A binder for this site on a heme-degrading domain-containing protein from Bacillota faced a mixed chemical problem. Aromatic and aliphatic side chains lay among charged groups and loop backbone, so covering the nonpolar surface also meant approaching polar atoms that could otherwise bond with water. All structures and binding effects described here were inferred by computation, not observed in experiments.

The target sequence was: MDKHQVIQDEQKVVFNEFTHELGFKIAQRIIEKVKERQLKSVGVRILFDDLLVFQYLMDGKSEDNWLKRKEKTVLDSGHSSLYVFFHQEDYKDWLNDEQYAVCGGGFPIIINDEVRGVIGVSGLKHDEDHALLTETVREFI

The starting design, a 64-residue minibinder, was: MSLEEIKEQYKSMTPLDVERAMGAYFRENPGDEEAIAFVKSLGSDYDDNKIAMFQRAGLWRELQ

This is the structural model for those sequences.
Amino acid sequence: MDKHQVIQDEQKVVFNEFTHELGFKIAQRIIEKVKERQLKSVGVRILFDDLLVFQYLMDGKSEDNWLKRKEKTVLDSGHSSLYVFFHQEDYKDWLNDEQYAVCGGGFPIIINDEVRGVIGVSGLKHDEDHALLTETVREFI
Amino acid sequence: MSLEEIKEQYKSMTPLDVERAMGAYFRENPGDEEAIAFVKSLGSDYDDNKIAMFQRAGLWRELQ
């Protein structure tokens, strides 16, 4: 995964519309893939129009701090948290701030060029969190 | 906390508390190679925390 792929993800992984039910289906599919591939447990968190639609922590996940940090990073940058990782020199103030996660796994819900929410995945390596998230969303758009 | 104390106690700490302790350590000891080696030695339960610890150490260009 390199920064050119991340830019392409943000351009291609966009929604015409988003509903709470769609978010729940995306999250279920993420969990299915984790189980099918025998990956480490993940947490999934979806925020839409300032509402927590849901958060699900697979067995073995005991905290949600990374999900919340990735979410804040997306909201405050307008970009995926992996985009922010590849542009760290533009986000230096966040590197030493535990409220942020300058690493992959947070992705904006983009409708008509507006960030309307965030899908977050945490539990794998940060670039794998991002890849699993975007791969799964592509099945629904 | 000292590096020796962190290395002795980290298994009884949360990953966030280890991240905080190492961040504080690197503020006083930038470029400490033993501390960098310790962070590199941490297992997969620390994958995101290791990134954050390197970022707090000023080593973020090397992560890219």

Each candidate carried an edit to the working design, meaning the best binder found up to that point.

## Candidate 1: L63V

L63, in the binder's C-terminal loop, packed against target F85. What L63V did to predicted binding was weaken it, and leucine was retained. Valine still touched F85, but it is shorter and branches closer to the backbone, so it probably fitted the ring less well.

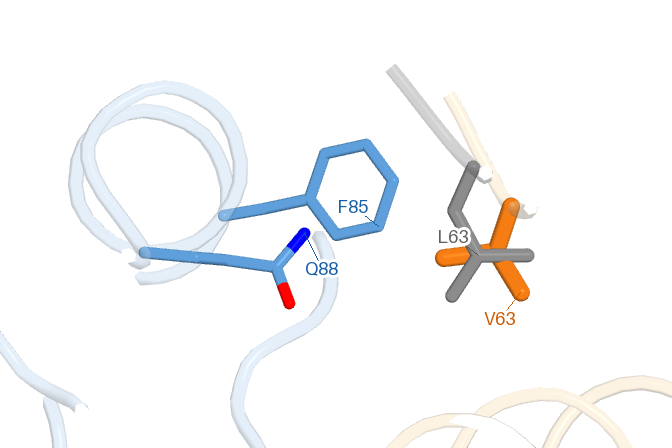
L63V is shown with the old side chain in gray, the new one in orange, and target F85 and Q88 in blue. Here and below, any dashes link polar atoms that lie close in one sampled model; the text follows the consensus of the predictions, so the two can differ.

## Candidate 2: D47N

D47, in the binder's fourth helix, only grazed target K40 and K125. When D47N was introduced, predicted binding improved greatly, and this candidate became the working design.

N47 hydrogen-bonded to the backbone of target L124 and rested against L124 and K125. Nearby, binder D45 gained a salt bridge to target K40, binder D48 settled against target C103, and binder S44 traded its backbone hydrogen bond to K40 for a packing contact. Asparagine is about the size of aspartate, but it is neutral and can donate hydrogen bonds, which likely made it easier to seat against a loop's backbone.

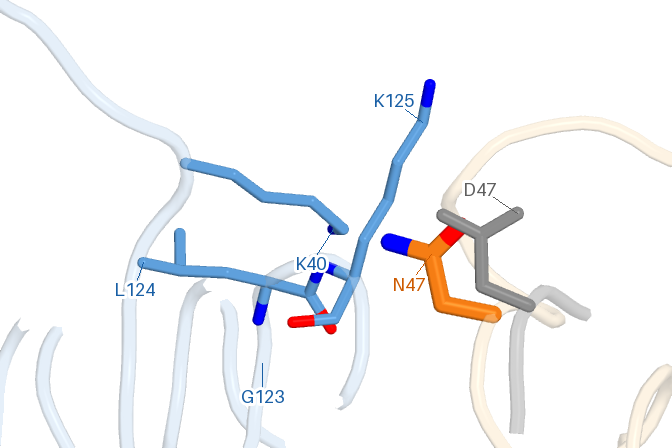
D47N is shown with target K40, G123, L124 and K125.

## Candidate 3: D45W

D45, in the binder loop before the fourth helix, now formed a salt bridge with target K40. D45W seemed to diminish predicted affinity sharply and was dropped. The variant could not be placed reliably on the target. Losing the charge pair and adding a bulky ring were both plausible causes.

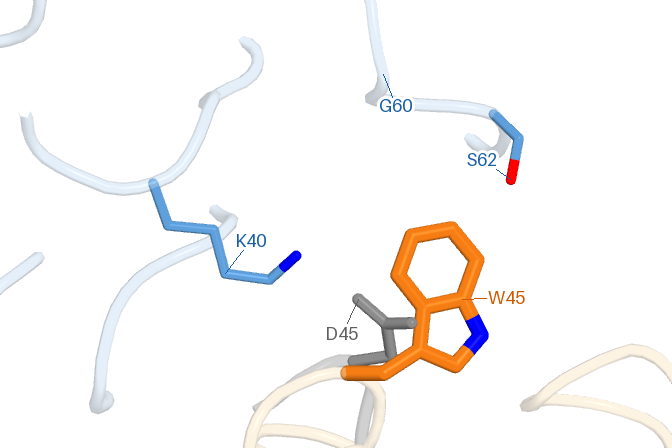
D45W is shown with target K40, G60 and S62.

## Candidate 4: Q55V

From the binder's fourth helix, Q55 lay against target L95 and hydrogen-bonded to target Q88 and the backbone of V102. Relative to the working design, Q55V was predicted to make a much poorer binder, so glutamine stayed. No dependable binding arrangement emerged. Valine has neither glutamine's reach nor its amide, and presumably could not engage the target backbone.

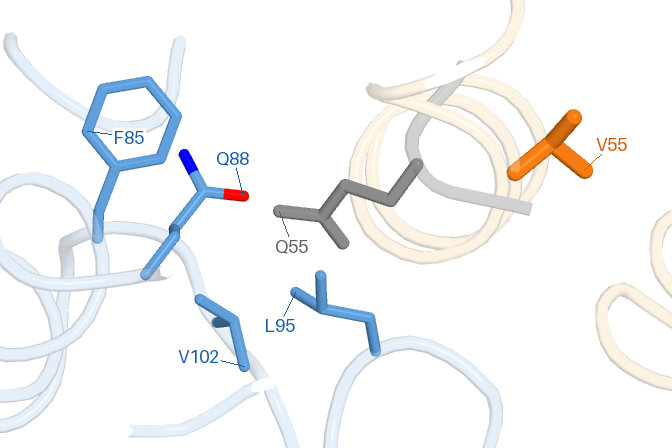
Q55V is shown with target F85, Q88, L95 and V102, the variant laid onto the earlier design's pose.

## Candidate 5: R61V

R61, in the binder's C-terminal loop, paired with target E89 but also sat near the like charge of target K92. Taken alone, the R61V variant was predicted to bind less tightly than the working design, and it was set aside.

V61 merely brushed target F85. Binder L63 gained contact with target H126, but binder Q55 lost its hydrogen bond to Q88, and binder W60 and Q64 lost their packing on target K92 and F85, respectively. Any relief from repulsion was apparently outweighed by the missing salt bridge and the disturbed neighbors.

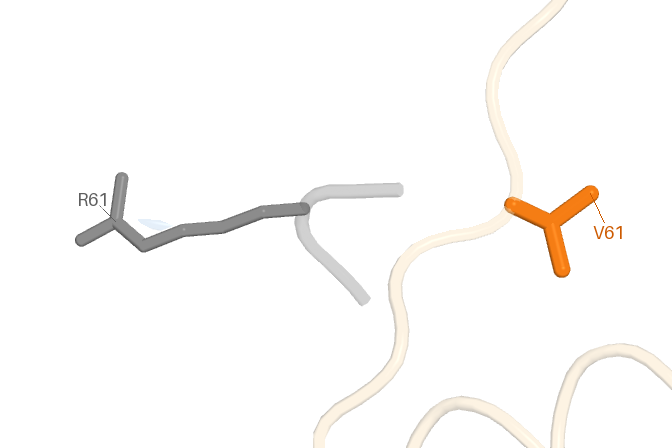
R61V is shown with the old binder laid onto the new pose and no target residue near enough to draw.

## Candidate 6: L63R

L63R put a long, charged side chain where the binder's loop leucine met target F85. In the modelling, this rendered the binder far less sticky toward the target, and it was not kept. The position of the bound variant was uncertain. A strongly hydrated guanidinium group may have been a poor substitute for leucine's nonpolar surface.

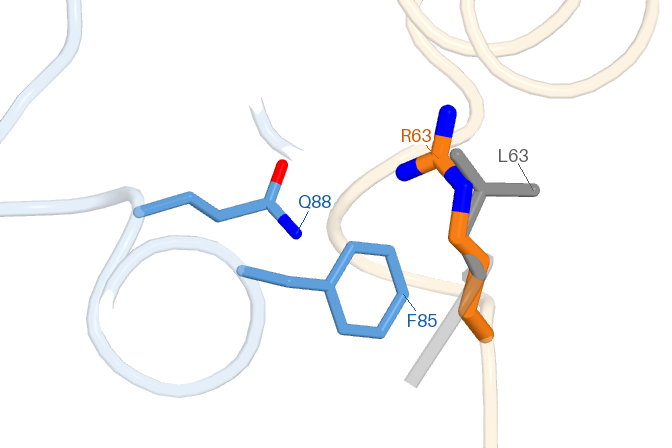
L63R is shown with target F85 and Q88.

## Candidate 7: L63H

L63H replaced the same leucine, still against target F85, with a polar ring. Its effect on predicted binding was to weaken it greatly, so leucine again stayed.

H63 made no lasting contact with the target. Binder N47 also lost its hydrogen bond to the target L124 backbone, while binder D48 and W60 came away from target C103 and K92, respectively. Together, the valine, arginine and histidine variants suggested that this loop arrangement favored a nonpolar side chain with leucine's reach.

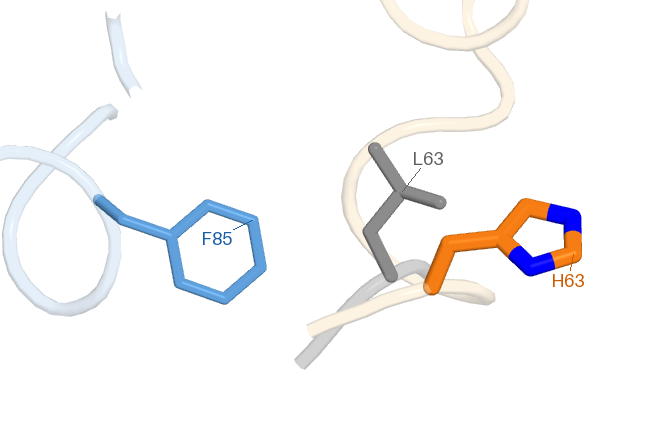
L63H is shown with target F85.

## Candidate 8: A52V

A52, in the binder's fourth helix, set its methyl group against target W66. When A52V was introduced, computed binding was severely weakened, and the edit was rejected. The prediction did not settle on a trustworthy complex. Valine's extra methyl groups may have held the helix away from the indole ring, and its branched shape also suits helices less well than alanine does.

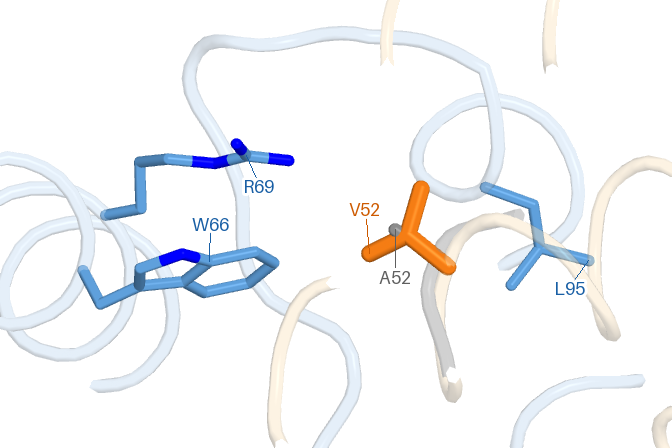
A52V is shown with target W66, R69 and L95.

## Candidate 9: I51Y

I51, on the same binder helix, nestled against target C103 and H126. I51Y appeared to cut predicted affinity steeply, and isoleucine was retained. The variant's contacts could not be assigned with confidence. Tyrosine's long, rigid ring may simply not have fitted the space that isoleucine occupied.

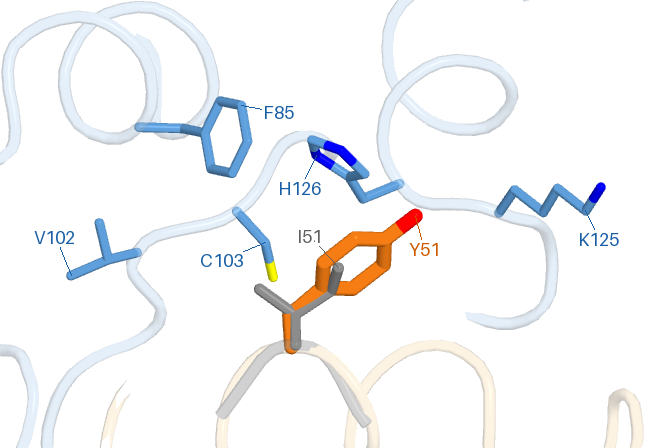
I51Y is shown with target F85, V102, C103, K125 and H126.

## Candidate 10: Q55W

Q55W placed a large aromatic group where the binder's helical glutamine reached target Q88, L95 and the V102 backbone. Compared with the working design, it made a far poorer predicted binder and was discarded. No reliable bound structure was obtained. Since both a smaller and a larger hydrophobic residue fared badly, the position probably depended on glutamine's slender shape and polar tip.

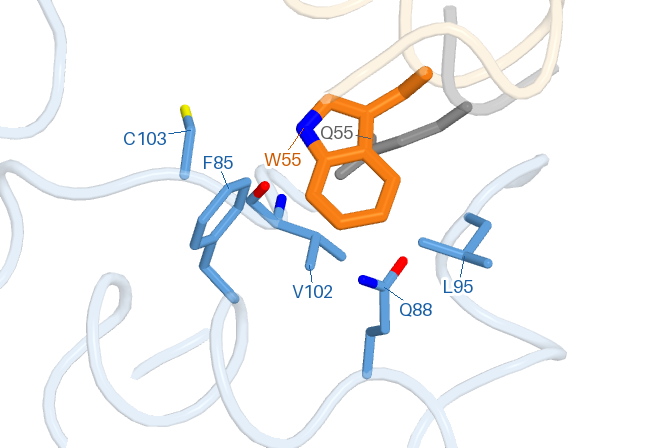
Q55W is shown with target F85, Q88, L95, V102 and C103.

## Candidate 11: R20A

R20, in the binder's second helix, formed a salt bridge with target E98. On its own, R20A was predicted to loosen binding, so arginine remained. A20 had no persistent partner on the target. Binder L16 picked up contact with target N65, while binder I51 lost its packing on target C103. The charge pair likely helped hold the binder in position, and alanine could not replace it.

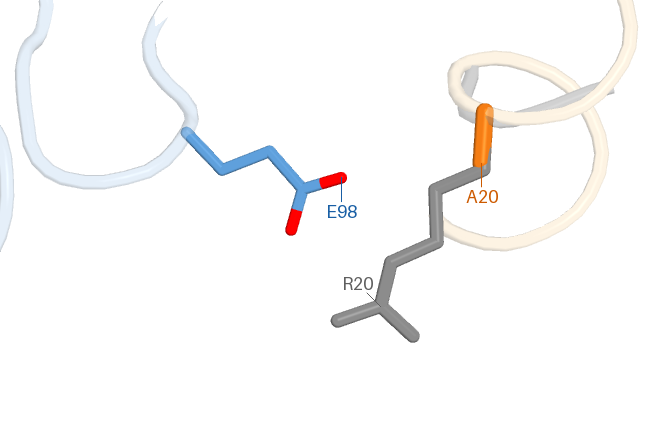
R20A is shown with target E98.

## Candidate 12: R27K

R27, also in the binder's second helix, had no regular contact with the target. R27K rendered the modelled binder neither appreciably more nor less sticky, and the working design was unchanged. Lysine likewise found no stable partner. Keeping the same charge away from the interface presumably altered little that the target could sense.

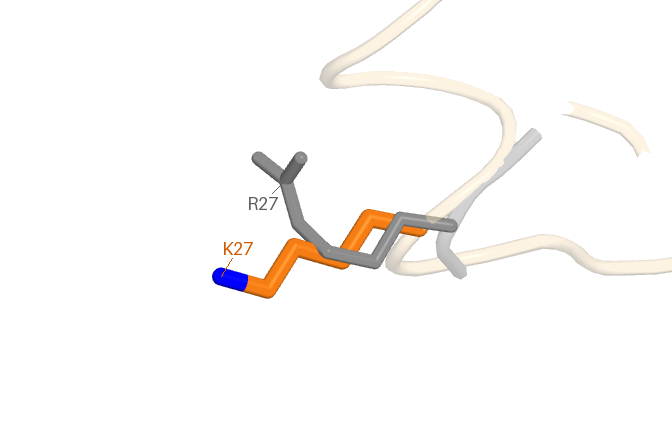
R27K is shown with no target residue close enough to draw.

## Candidate 13: N49V

N49, in the binder's fourth helix, leaned on target W66. What N49V did to computed binding was weaken it, and it was not carried forward.

V49 scarcely reached W66. Binder N47 lost its hydrogen bond to the target L124 backbone, and binder D48 lost contact with target C103. A more hydrophobic side chain did not guarantee better packing on an aromatic ring, and valine's shape may have shifted how this end of the helix sat.

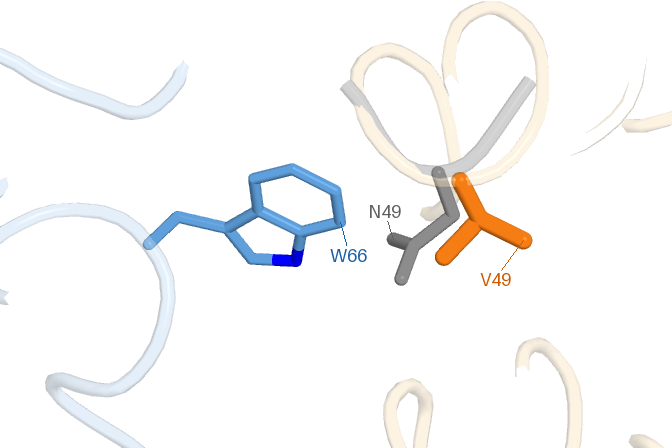
N49V is shown with target W66.

## Candidate 14: W60P

W60, in the binder's C-terminal loop, spread across target Q88, E89, K92 and L95. When W60P was introduced, predicted binding improved greatly, and this candidate became the working design.

P60 itself kept no consistent contact with the target. Instead, binder I51 and R61 gained packing on target F85, binder Q55 gained packing on target V102, and R61 no longer sat near the positive charge of target K92. Binder Q55 gave up its hydrogen bond to Q88, and binder L63 left F85. The benefit therefore seemed indirect: removing the indole, restricting the loop with proline, or both may have let the neighbors seat better.

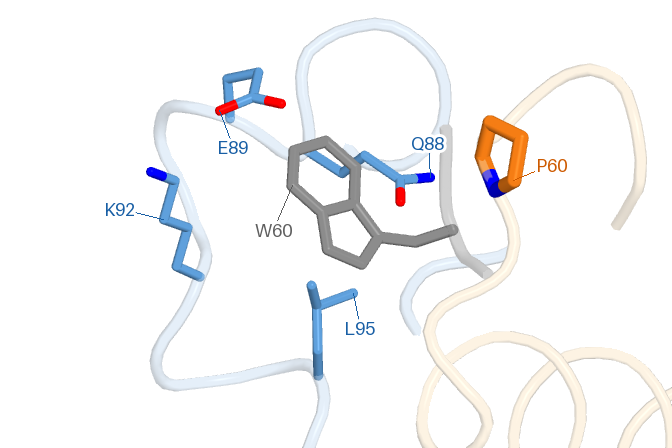
W60P is shown with target Q88, E89, K92 and L95.

## Candidate 15: Q64R

Q64, at the binder's C-terminus, lay against target F85 and hydrogen-bonded to target Q88. Q64R seemed to reduce predicted affinity drastically, and glutamine was kept. The variant had no well-defined placement on the target. Arginine is longer and charged, and its side chain cannot accept a hydrogen bond, so it may have been unable to reproduce the amide's fit.

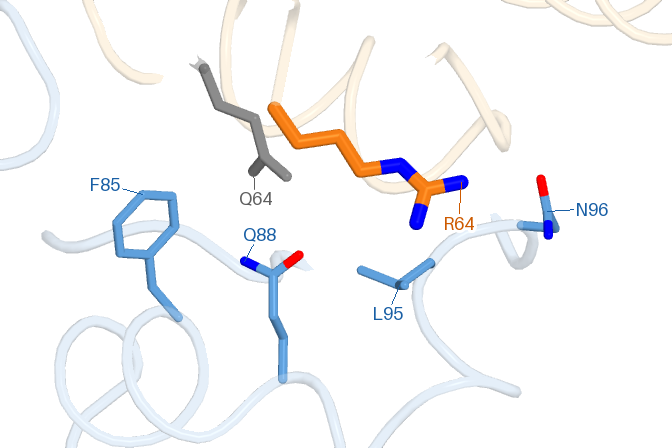
Q64R is shown with target F85, Q88, L95 and N96, the variant laid onto the earlier design's pose.

## Candidate 16: N47W

N47, in the binder's fourth helix, now hydrogen-bonded to the backbone of target G123 and L124 while packing against L124 and K125. Relative to the working design, N47W was predicted to make a much poorer binder and was rejected. How the variant would sit remained unresolved. With both aspartate and tryptophan faring far worse than asparagine, this target loop appeared to favor a compact, neutral hydrogen-bonding partner.

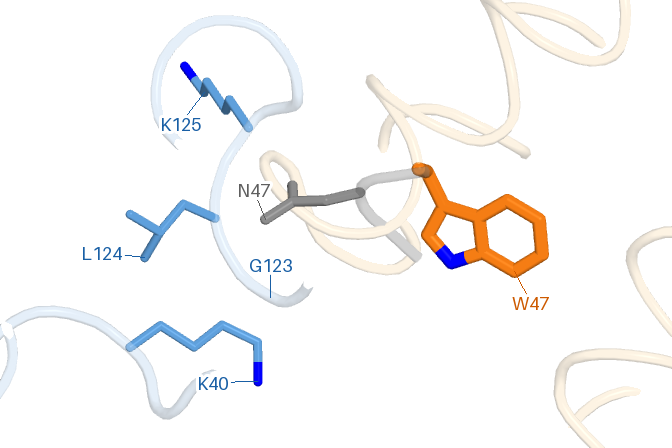
N47W is shown with target K40, G123, L124 and K125, the variant laid onto the earlier design's pose.

## The resulting design

The best design was candidate 14, which carried D47N and W60P. It was predicted to bind far better than the starting design, and its interface was modelled with confidence.

Its sequence was: MSLEEIKEQYKSMTPLDVERAMGAYFRENPGDEEAIAFVKSLGSDYNDNKIAMFQRAGLPRELQ

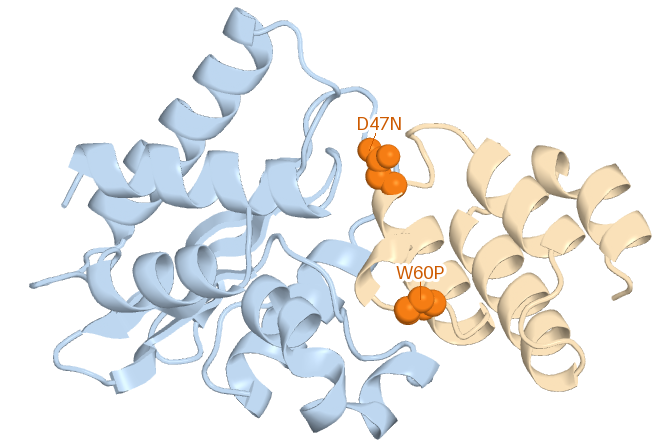
The whole final complex is shown with the target in pale blue, the binder in pale orange, and the side chains changed by D47N and W60P as orange spheres.

## What this target wanted from a binder

The predictions favored a closely fitted fourth helix, with amides facing target backbone: binder N47 at target G123 and L124, and binder Q55 at target V102. Between them, they favored the binder's aliphatic I51 against target F85, C103 and H126, and its small A52 and polar N49 against target W66. Binder D48 also packed on W66 and C103, paired with target K70 and hydrogen-bonded to target S122, although no edit tested it.

Around that helix, the predictions favored complementary charges, with binder D45 facing target K40 and binder R20 facing target E98. The salt bridge from binder E19 to target R69 went untested, as did the like-charge approaches of binder D48 to target D129 and binder R56 to target R69. In the binder's C-terminal loop, proline was preferred to tryptophan at position 60, leaving R61 and Q64 to cover the region around target F85 and Q88. Leucine was the best residue tried at binder position 63, though those comparisons preceded its loss of contact with F85.

The changes to avoid, according to the predictions, were bulky aromatics at binder positions 45, 47, 51 and 55, valine at 49, 52, 55 or 61, a negative charge at 47, arginine at 64, and removal of the flanking salt bridges. Neither improvement added hydrophobic bulk: one put a neutral amide beside target backbone, and the other gave up a large side chain's contacts while its neighbors gained new ones.